# Side-chain swaps in a minibinder against a DsrE family protein

The site on this bacterial DsrE family protein poses a problem of mixed chemistry. Its helices set a few nonpolar side chains among acidic, basic and neutral polar ones, all of which a binder must accommodate on one surface.

Target sequence: MTKIAVVVFADGETHGDQGRVANALELAKEAKNASSEVKIIFDGAGTKWVPILNGEDSKLSVEYRQVADTVHGACAFCAAAFGVKDEIKATGVRLLGEFEGHPSLHTLIVEGYTVVKF

Starting binder, 63 residues long: NIRREIIRILRIILRILDRLWKRIRREERESELSEEEREEVEEILIKIVRIEFLINMLIDALQ

In silico complex, binder last:
């Protein structure tokens, strides 16, 4: 069984950043369609995307909703640093603080996930 | 200057695509679609967004 962790670090200030988020969603969709285990994690500046994608503020929300059930969570430390912690809570996406306030990507690697960053 | 003209035309195309996306999204929301029909419409919406990204990246490269 293929296991993929899709980690979104990209900000949204440039078209290139938004394209990286779109490519992350595309990989998650491809993996889901292939019946792989996929977990999306929002980290760094990528935590800002959680309220955006769960709402109607971005056209990327259409593809996001197709893969939203694969979302594992968002970095708790980074969500606070970027001022989006309460907004993320309102979406129901988990805040992850497994290692020093950050998601434990090491645990995913130990569990056999291939980690792909965007 | 031909670079500036290309960018101007590409921005017109972006505006047309934006209007198309919004019209399709509105019709999807106002229609009684089967799950299969909704998924087909969503794939069209996703493809329009991908075209918009490519055009924006081309504009960025020309600036």

All structures here are predicted, and every effect on binding is a computed judgment of the modelled interface rather than a measurement. Each round applies swaps to the current lead, the best design so far.

## Round 1

Within the binder, D18P, E43D and L45Y together sharply decrease predicted affinity. In the starting design, D18 forms a salt bridge with target K59, E43 pairs with target K29 and hydrogen-bonds to target Q66, and L45 rests on target V62. The variant cannot be placed reliably. Proline may disrupt helix 1, aspartate may fall short, or tyrosine may crowd the interface.

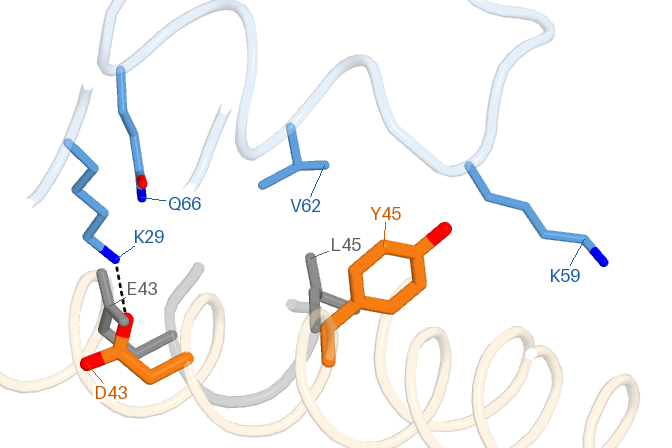
E43D and L45Y with target K29, K59, V62 and Q66, showing old side chains in gray, new ones in orange and target residues in blue. Here and below, any dashes link polar atoms that lie close in one sampled model; the text counts only contacts that most of the models share.

## Round 2

The R25L, E43D, E52K variant is predicted to bind far worse. The original residues form salt bridges with target E56, K29 and K59, respectively. The new contacts are uncertain, but lysine at binder position 52 would turn attraction to target K59 into repulsion.

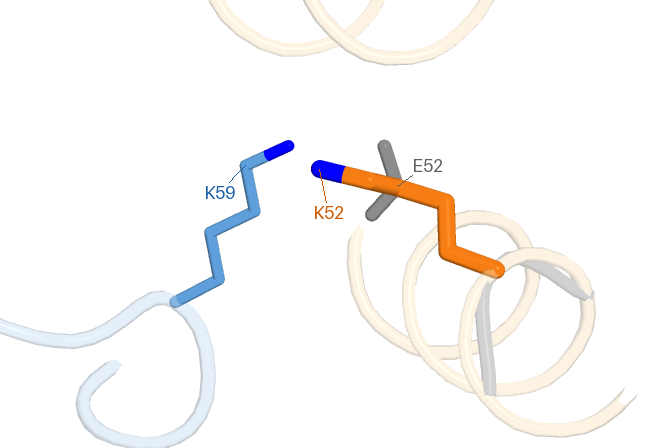
E52K beside target K59, overlaid on the earlier pose.

## Round 3

With R29K, R50N, E52Y and N56L, modelled target engagement is reduced. Binder R29 pairs with target E56, R50 with target E26 and E63, and E52 with target K59, while N56 hydrogen-bonds to target H15. No dependable arrangement emerges, perhaps because two charges and a hydrogen-bonding amide disappear together.

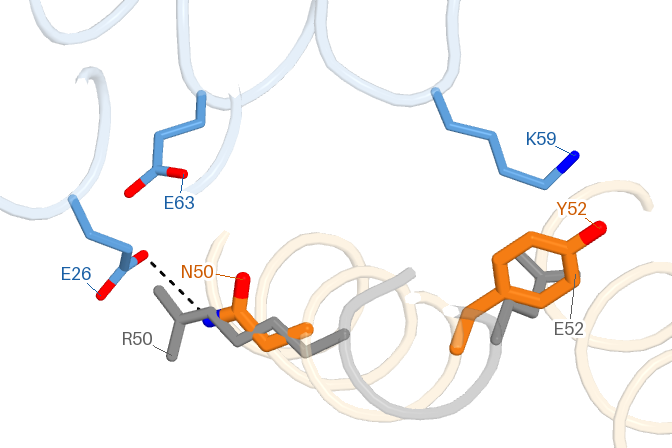
R50N and E52Y with target E26, K59 and E63.

## Round 4

There is reason to expect that E42A makes binding neither much stronger nor much weaker. The glutamate, on helix 2, lies against target V62 and hydrogen-bonds to target Q66, whereas alanine only grazes them. That bond seems dispensable, possibly because water competes for it. The starting design remains the current lead.

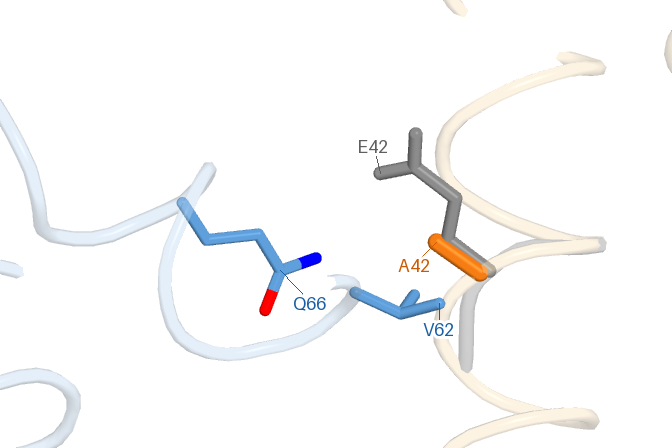
E42A with target V62 and Q66.

## Round 5

Computed assessment places F53I far above the current lead, and the swap is kept. Phenylalanine on helix 2 contacts target Q18, A22 and L60, of which isoleucine retains only Q18. Elsewhere, binder M57 gains contact with target H15, and binder R29 no longer lies near the like-charged target R65. Binder R25 and R50 lose their salt bridges to target E56 and E26, respectively. The smaller, branched side chain may let the helix settle more favorably, suggesting that fit matters more here than bulk.

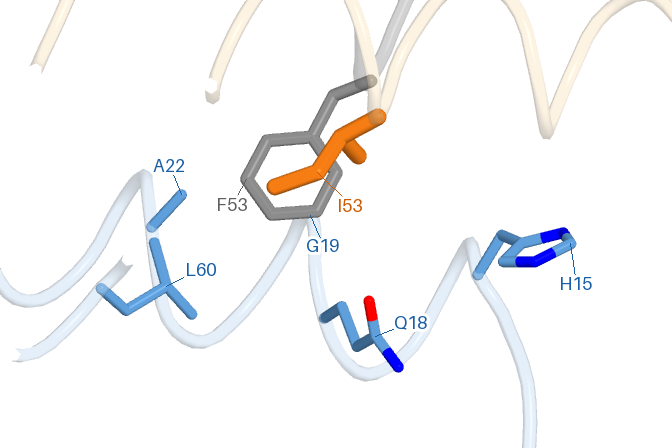
F53I with target H15, Q18, G19, A22 and L60.

## Round 6

Against the current lead, the predicted binding of V49I, I53V and N56L together is judged far worse. The replaced helix 2 residues touch target K59, Q18 and H15, respectively, and the variant finds no clear seat. Small changes in shape may spoil the fit, or leucine may be a poor substitute for the polar asparagine.

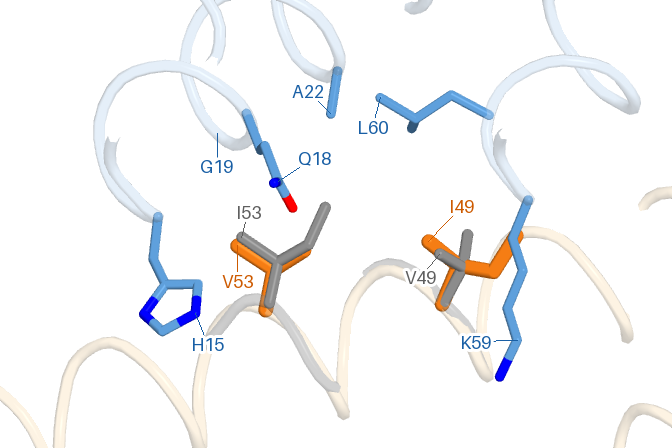
I53V and V49I near target Q18, A22, K59 and L60, overlaid on the earlier pose.

## Round 7

The L54G swap leaves predicted affinity about the same and is not kept. Neither residue makes lasting contact with the target. Glycine usually destabilizes helices, but no cost is apparent at this point on helix 2.

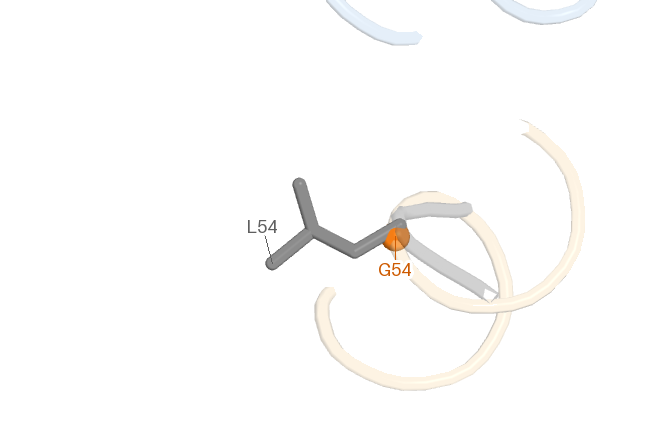
L54G, with no target residue near enough to draw.

## Round 8

The D18R, E43D, R50K, E52K variant is expected to bind far worse. In the current lead, D18 and E52 both pair with target K59, E43 pairs with target K29, and R50 hydrogen-bonds to target N23 and the backbone of target A22. The variant's placement is unresolved, plausibly because target K59 would face two positive charges.

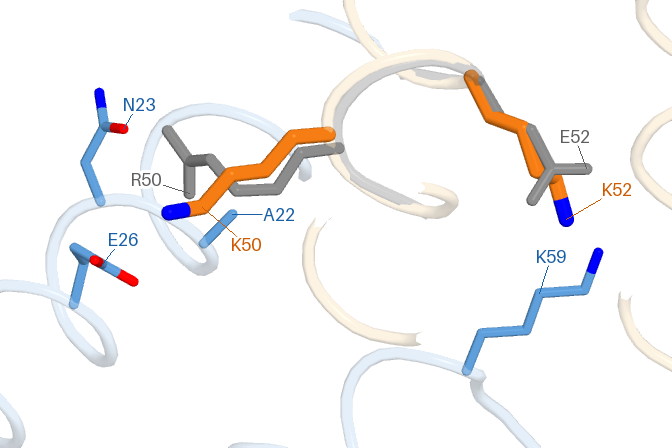
R50K and E52K with target A22, N23, E26 and K59, overlaid on the earlier pose.

## Round 9

The modelled effect of D18N, R29E and E52H is greatly reduced engagement. The swaps remove both acidic partners of target K59 and reverse the charge that pairs with target E56. No trustworthy complex results, which suggests that polarity alone may not replace complementary charge.

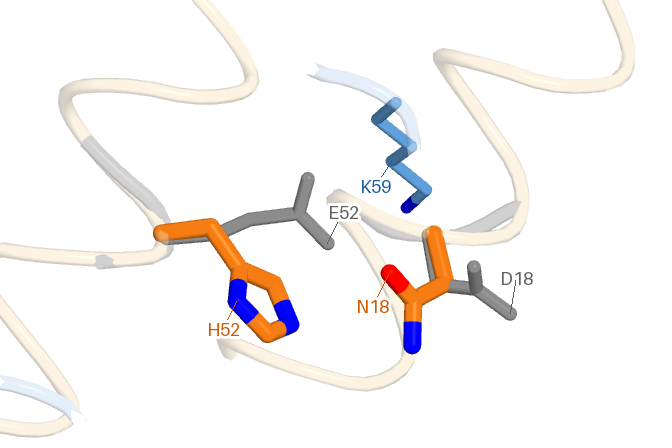
D18N and E52H around target K59, overlaid on the earlier pose.

## Round 10

W21D, V49M and M57N can be expected to make binding much weaker. Binder W21 covers target K59 and V62, V49 also meets target K59, and M57 touches target H15. The variant has no settled orientation, and making two nonpolar contact residues polar is a likely cause.

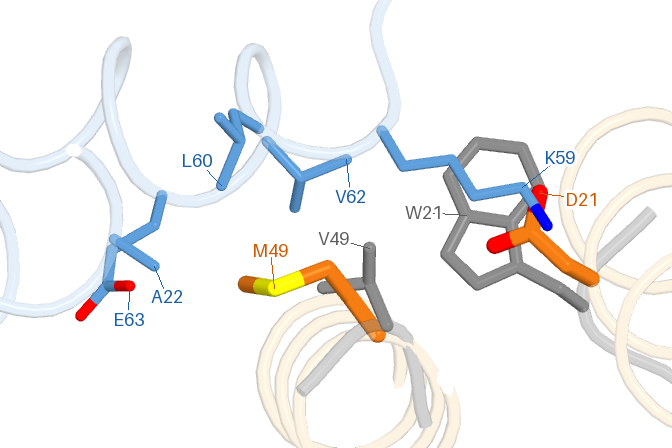
V49M and W21D with target A22, K59, L60, V62 and E63.

## Round 11

Prediction ranks the D18G, R50Q, I53P variant far below the current lead. The swaps alter the partners of target K59, A22, N23 and Q18, and no new contacts can be assigned. Besides the lost charges, proline lacks a backbone amide hydrogen and may distort helix 2.

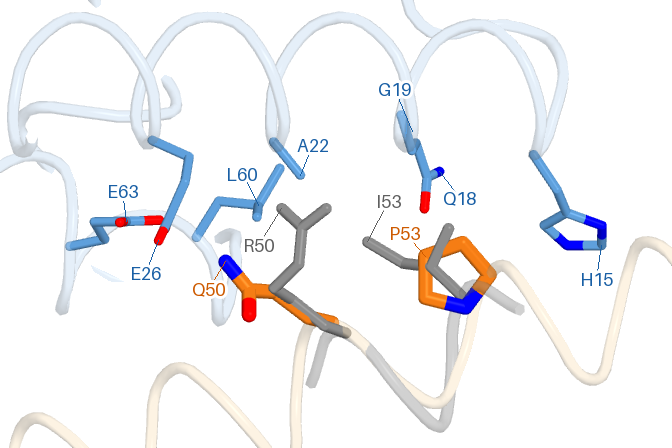
I53P and R50Q near target Q18, A22, E26 and E63, overlaid on the earlier pose.

## Round 12

With E42T, E43S and D60L, computed binding is judged far worse. The three acids engage target V62 and Q66, K29, and H15, respectively, and without them the pose is uncertain. Since binder position 42 tolerates alanine, suspicion falls more on the lost salt bridge at 43 and hydrogen bond at 60.

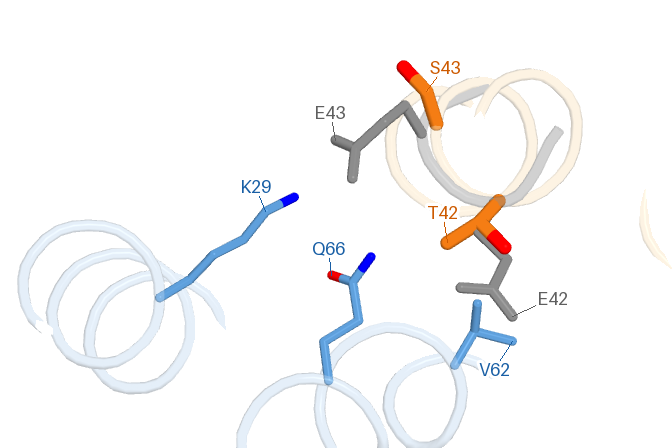
E42T and E43S with target K29, V62 and Q66.

## Round 13

Within the binder, R25K does not appreciably alter predicted affinity, and it is set aside. Arginine and lysine on helix 1 both put a positive charge near target R65, so any repulsion presumably persists.

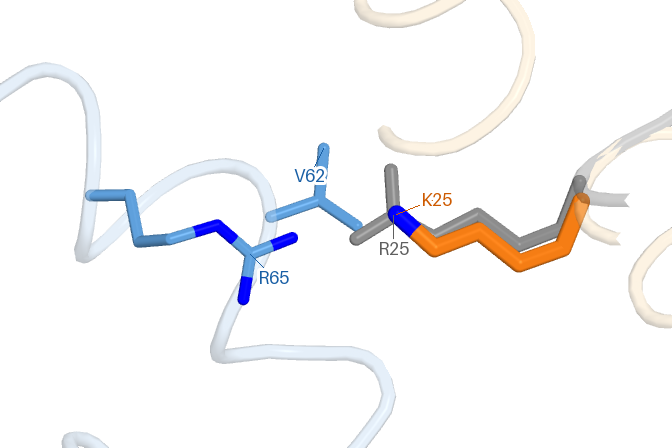
R25K with target V62 and R65.

## Round 14

The W21A variant is predicted to bind far worse. Tryptophan reaches from helix 1 across target K59 and V62, and with alanine the binder has no reliable placement. This single swap isolates the importance of W21. Its broad ring probably shields the valine and the hydrocarbon stem of the lysine, which a methyl group cannot do.

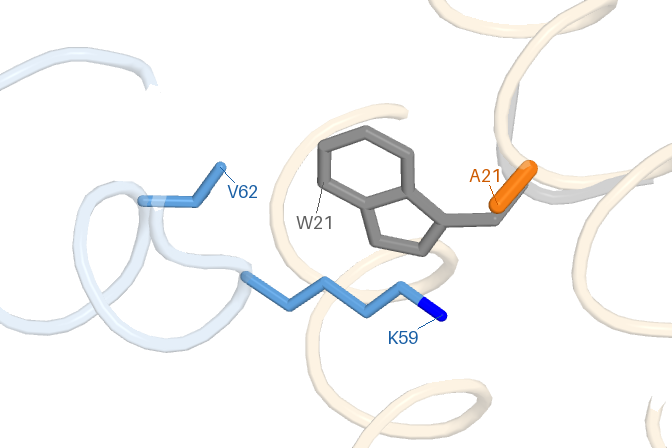
W21A with target K59 and V62.

## Round 15

Together, K22H, R25K and E28H improve modelled engagement, giving a new lead. On helix 1, H22 brushes target K59 where lysine had no steady contact, K25 stays near target R65, and position 28 remains without a partner. R25K alone is neutral, which points to the histidines or the combination, but the contacts do not explain the gain.

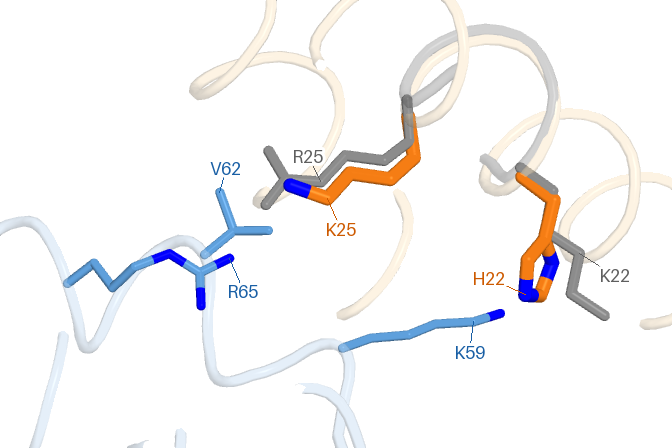
R25K and K22H with target K59, V62 and R65.

## Round 16

There is reason to expect much weaker binding from D18Q, E43D, R50T and I53V. The current lead uses these positions for salt bridges to target K59 and K29, hydrogen bonds to target A22 and N23, and packing against target Q18. The variant's contacts are unresolved, with lost charge and shorter reach both possible causes.

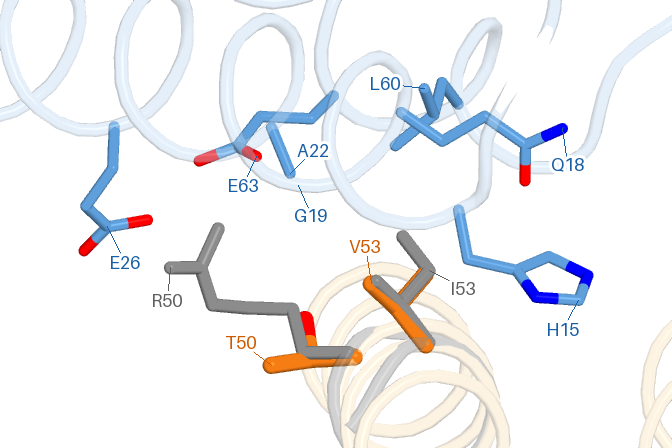
I53V and R50T near target Q18, A22, E26 and E63, overlaid on the earlier pose.

## Round 17

Modelling places the R29K, E52Q, M57Q, D60H variant far below the current lead. Binder R29 now has no regular partner, but E52 pairs with target K59, and M57 and D60 meet target H15. Disturbing both regions may be why no convincing complex forms.

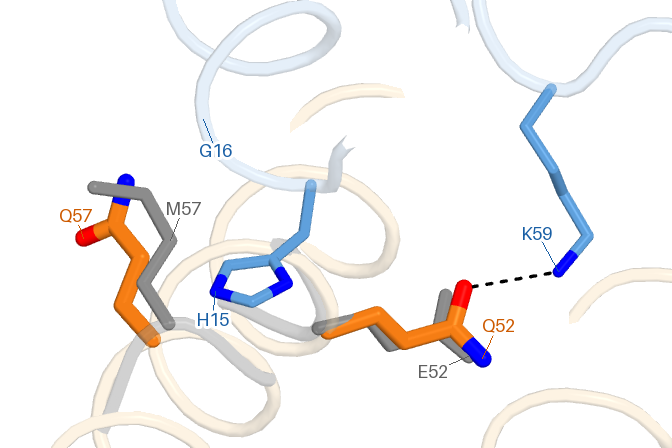
E52Q and M57Q with target H15, G16 and K59.

## Round 18

The predicted binding of the S34G, E39R, L54G, M57L variant is judged better, and all four swaps are kept. Unlike the glutamate it replaces, R39 leans on target Q66, though it also approaches the positive target K29. Binder L57 preserves methionine's contact with target H15. Binder positions 34, in the loop, and 54 make no lasting contact before or after. New packing at 39 or a less flexible side chain at 57 may help, but neither is isolated.

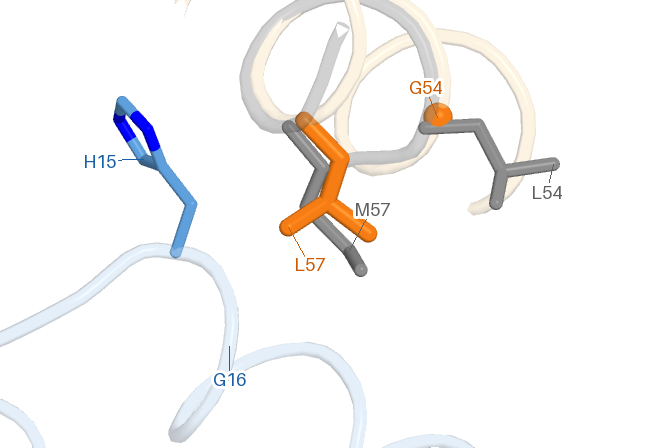
M57L and L54G with target H15 and G16.

## Round 19

Combining E42I, L45Q, E52M and D60E greatly decreases predicted affinity, so the current lead stands. Binder E42 and L45 contact target V62, E52 pairs with target K59, and E42 and D60 hydrogen-bond to target Q66 and H15, respectively. The variant's position is ill defined, perhaps reflecting the lost salt bridge and a polar glutamine against valine.

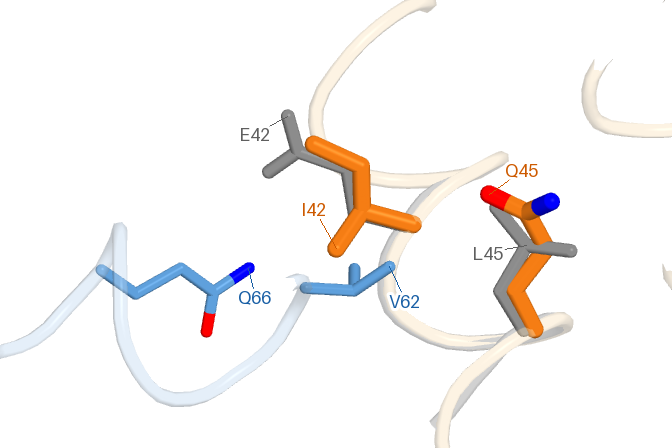
E42I and L45Q with target V62 and Q66, overlaid on the earlier pose.

## What the target wants from a binder

The best design comes from round 18 and carries K22H, R25K, E28H, S34G, E39R, F53I, L54G and M57L. It is predicted to bind far better than the start, with a confidently modelled interface.

Final sequence: NIRREIIRILRIILRILDRLWHRIKREHRESELGEEERREVEEILIKIVRIEIGINLLIDALQ

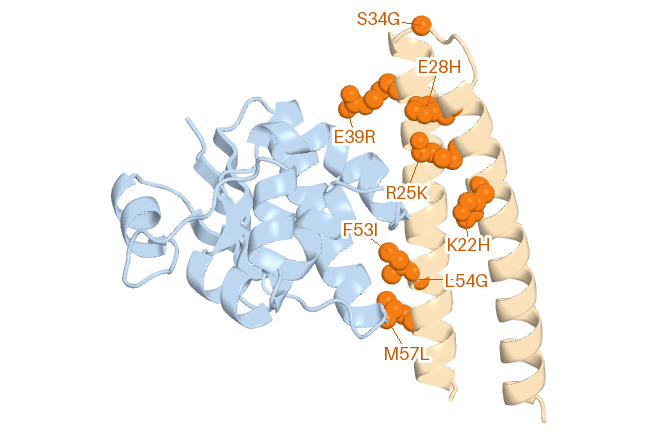
The final complex, with the target pale blue, the binder pale orange and side chains that differ from the start as orange spheres.

The predictions favor surrounding target K59 with both charge and nonpolar surface: acids at binder positions 18 and 52, tryptophan at 21 and valine at 49. Along helix 2, they favor aliphatic residues at 45 and 46 against target V62, and isoleucine over phenylalanine at 53 against target Q18. Binder E43 complements target K29, R50 complements target E26 and E63, and N56, L57 and D60 gather around target H15.

The evidence is clearest for binder W21 and I53, since the other preferences rest on modelled contacts or combined swaps. Binder positions 25, 42 and 54 tolerate the single swaps tried. The predictions argue against cutting W21 down to alanine and, less directly, against neutralizing or reversing the acids around target K59, shortening salt-bridging side chains at 43 and 50, or putting proline in either helix.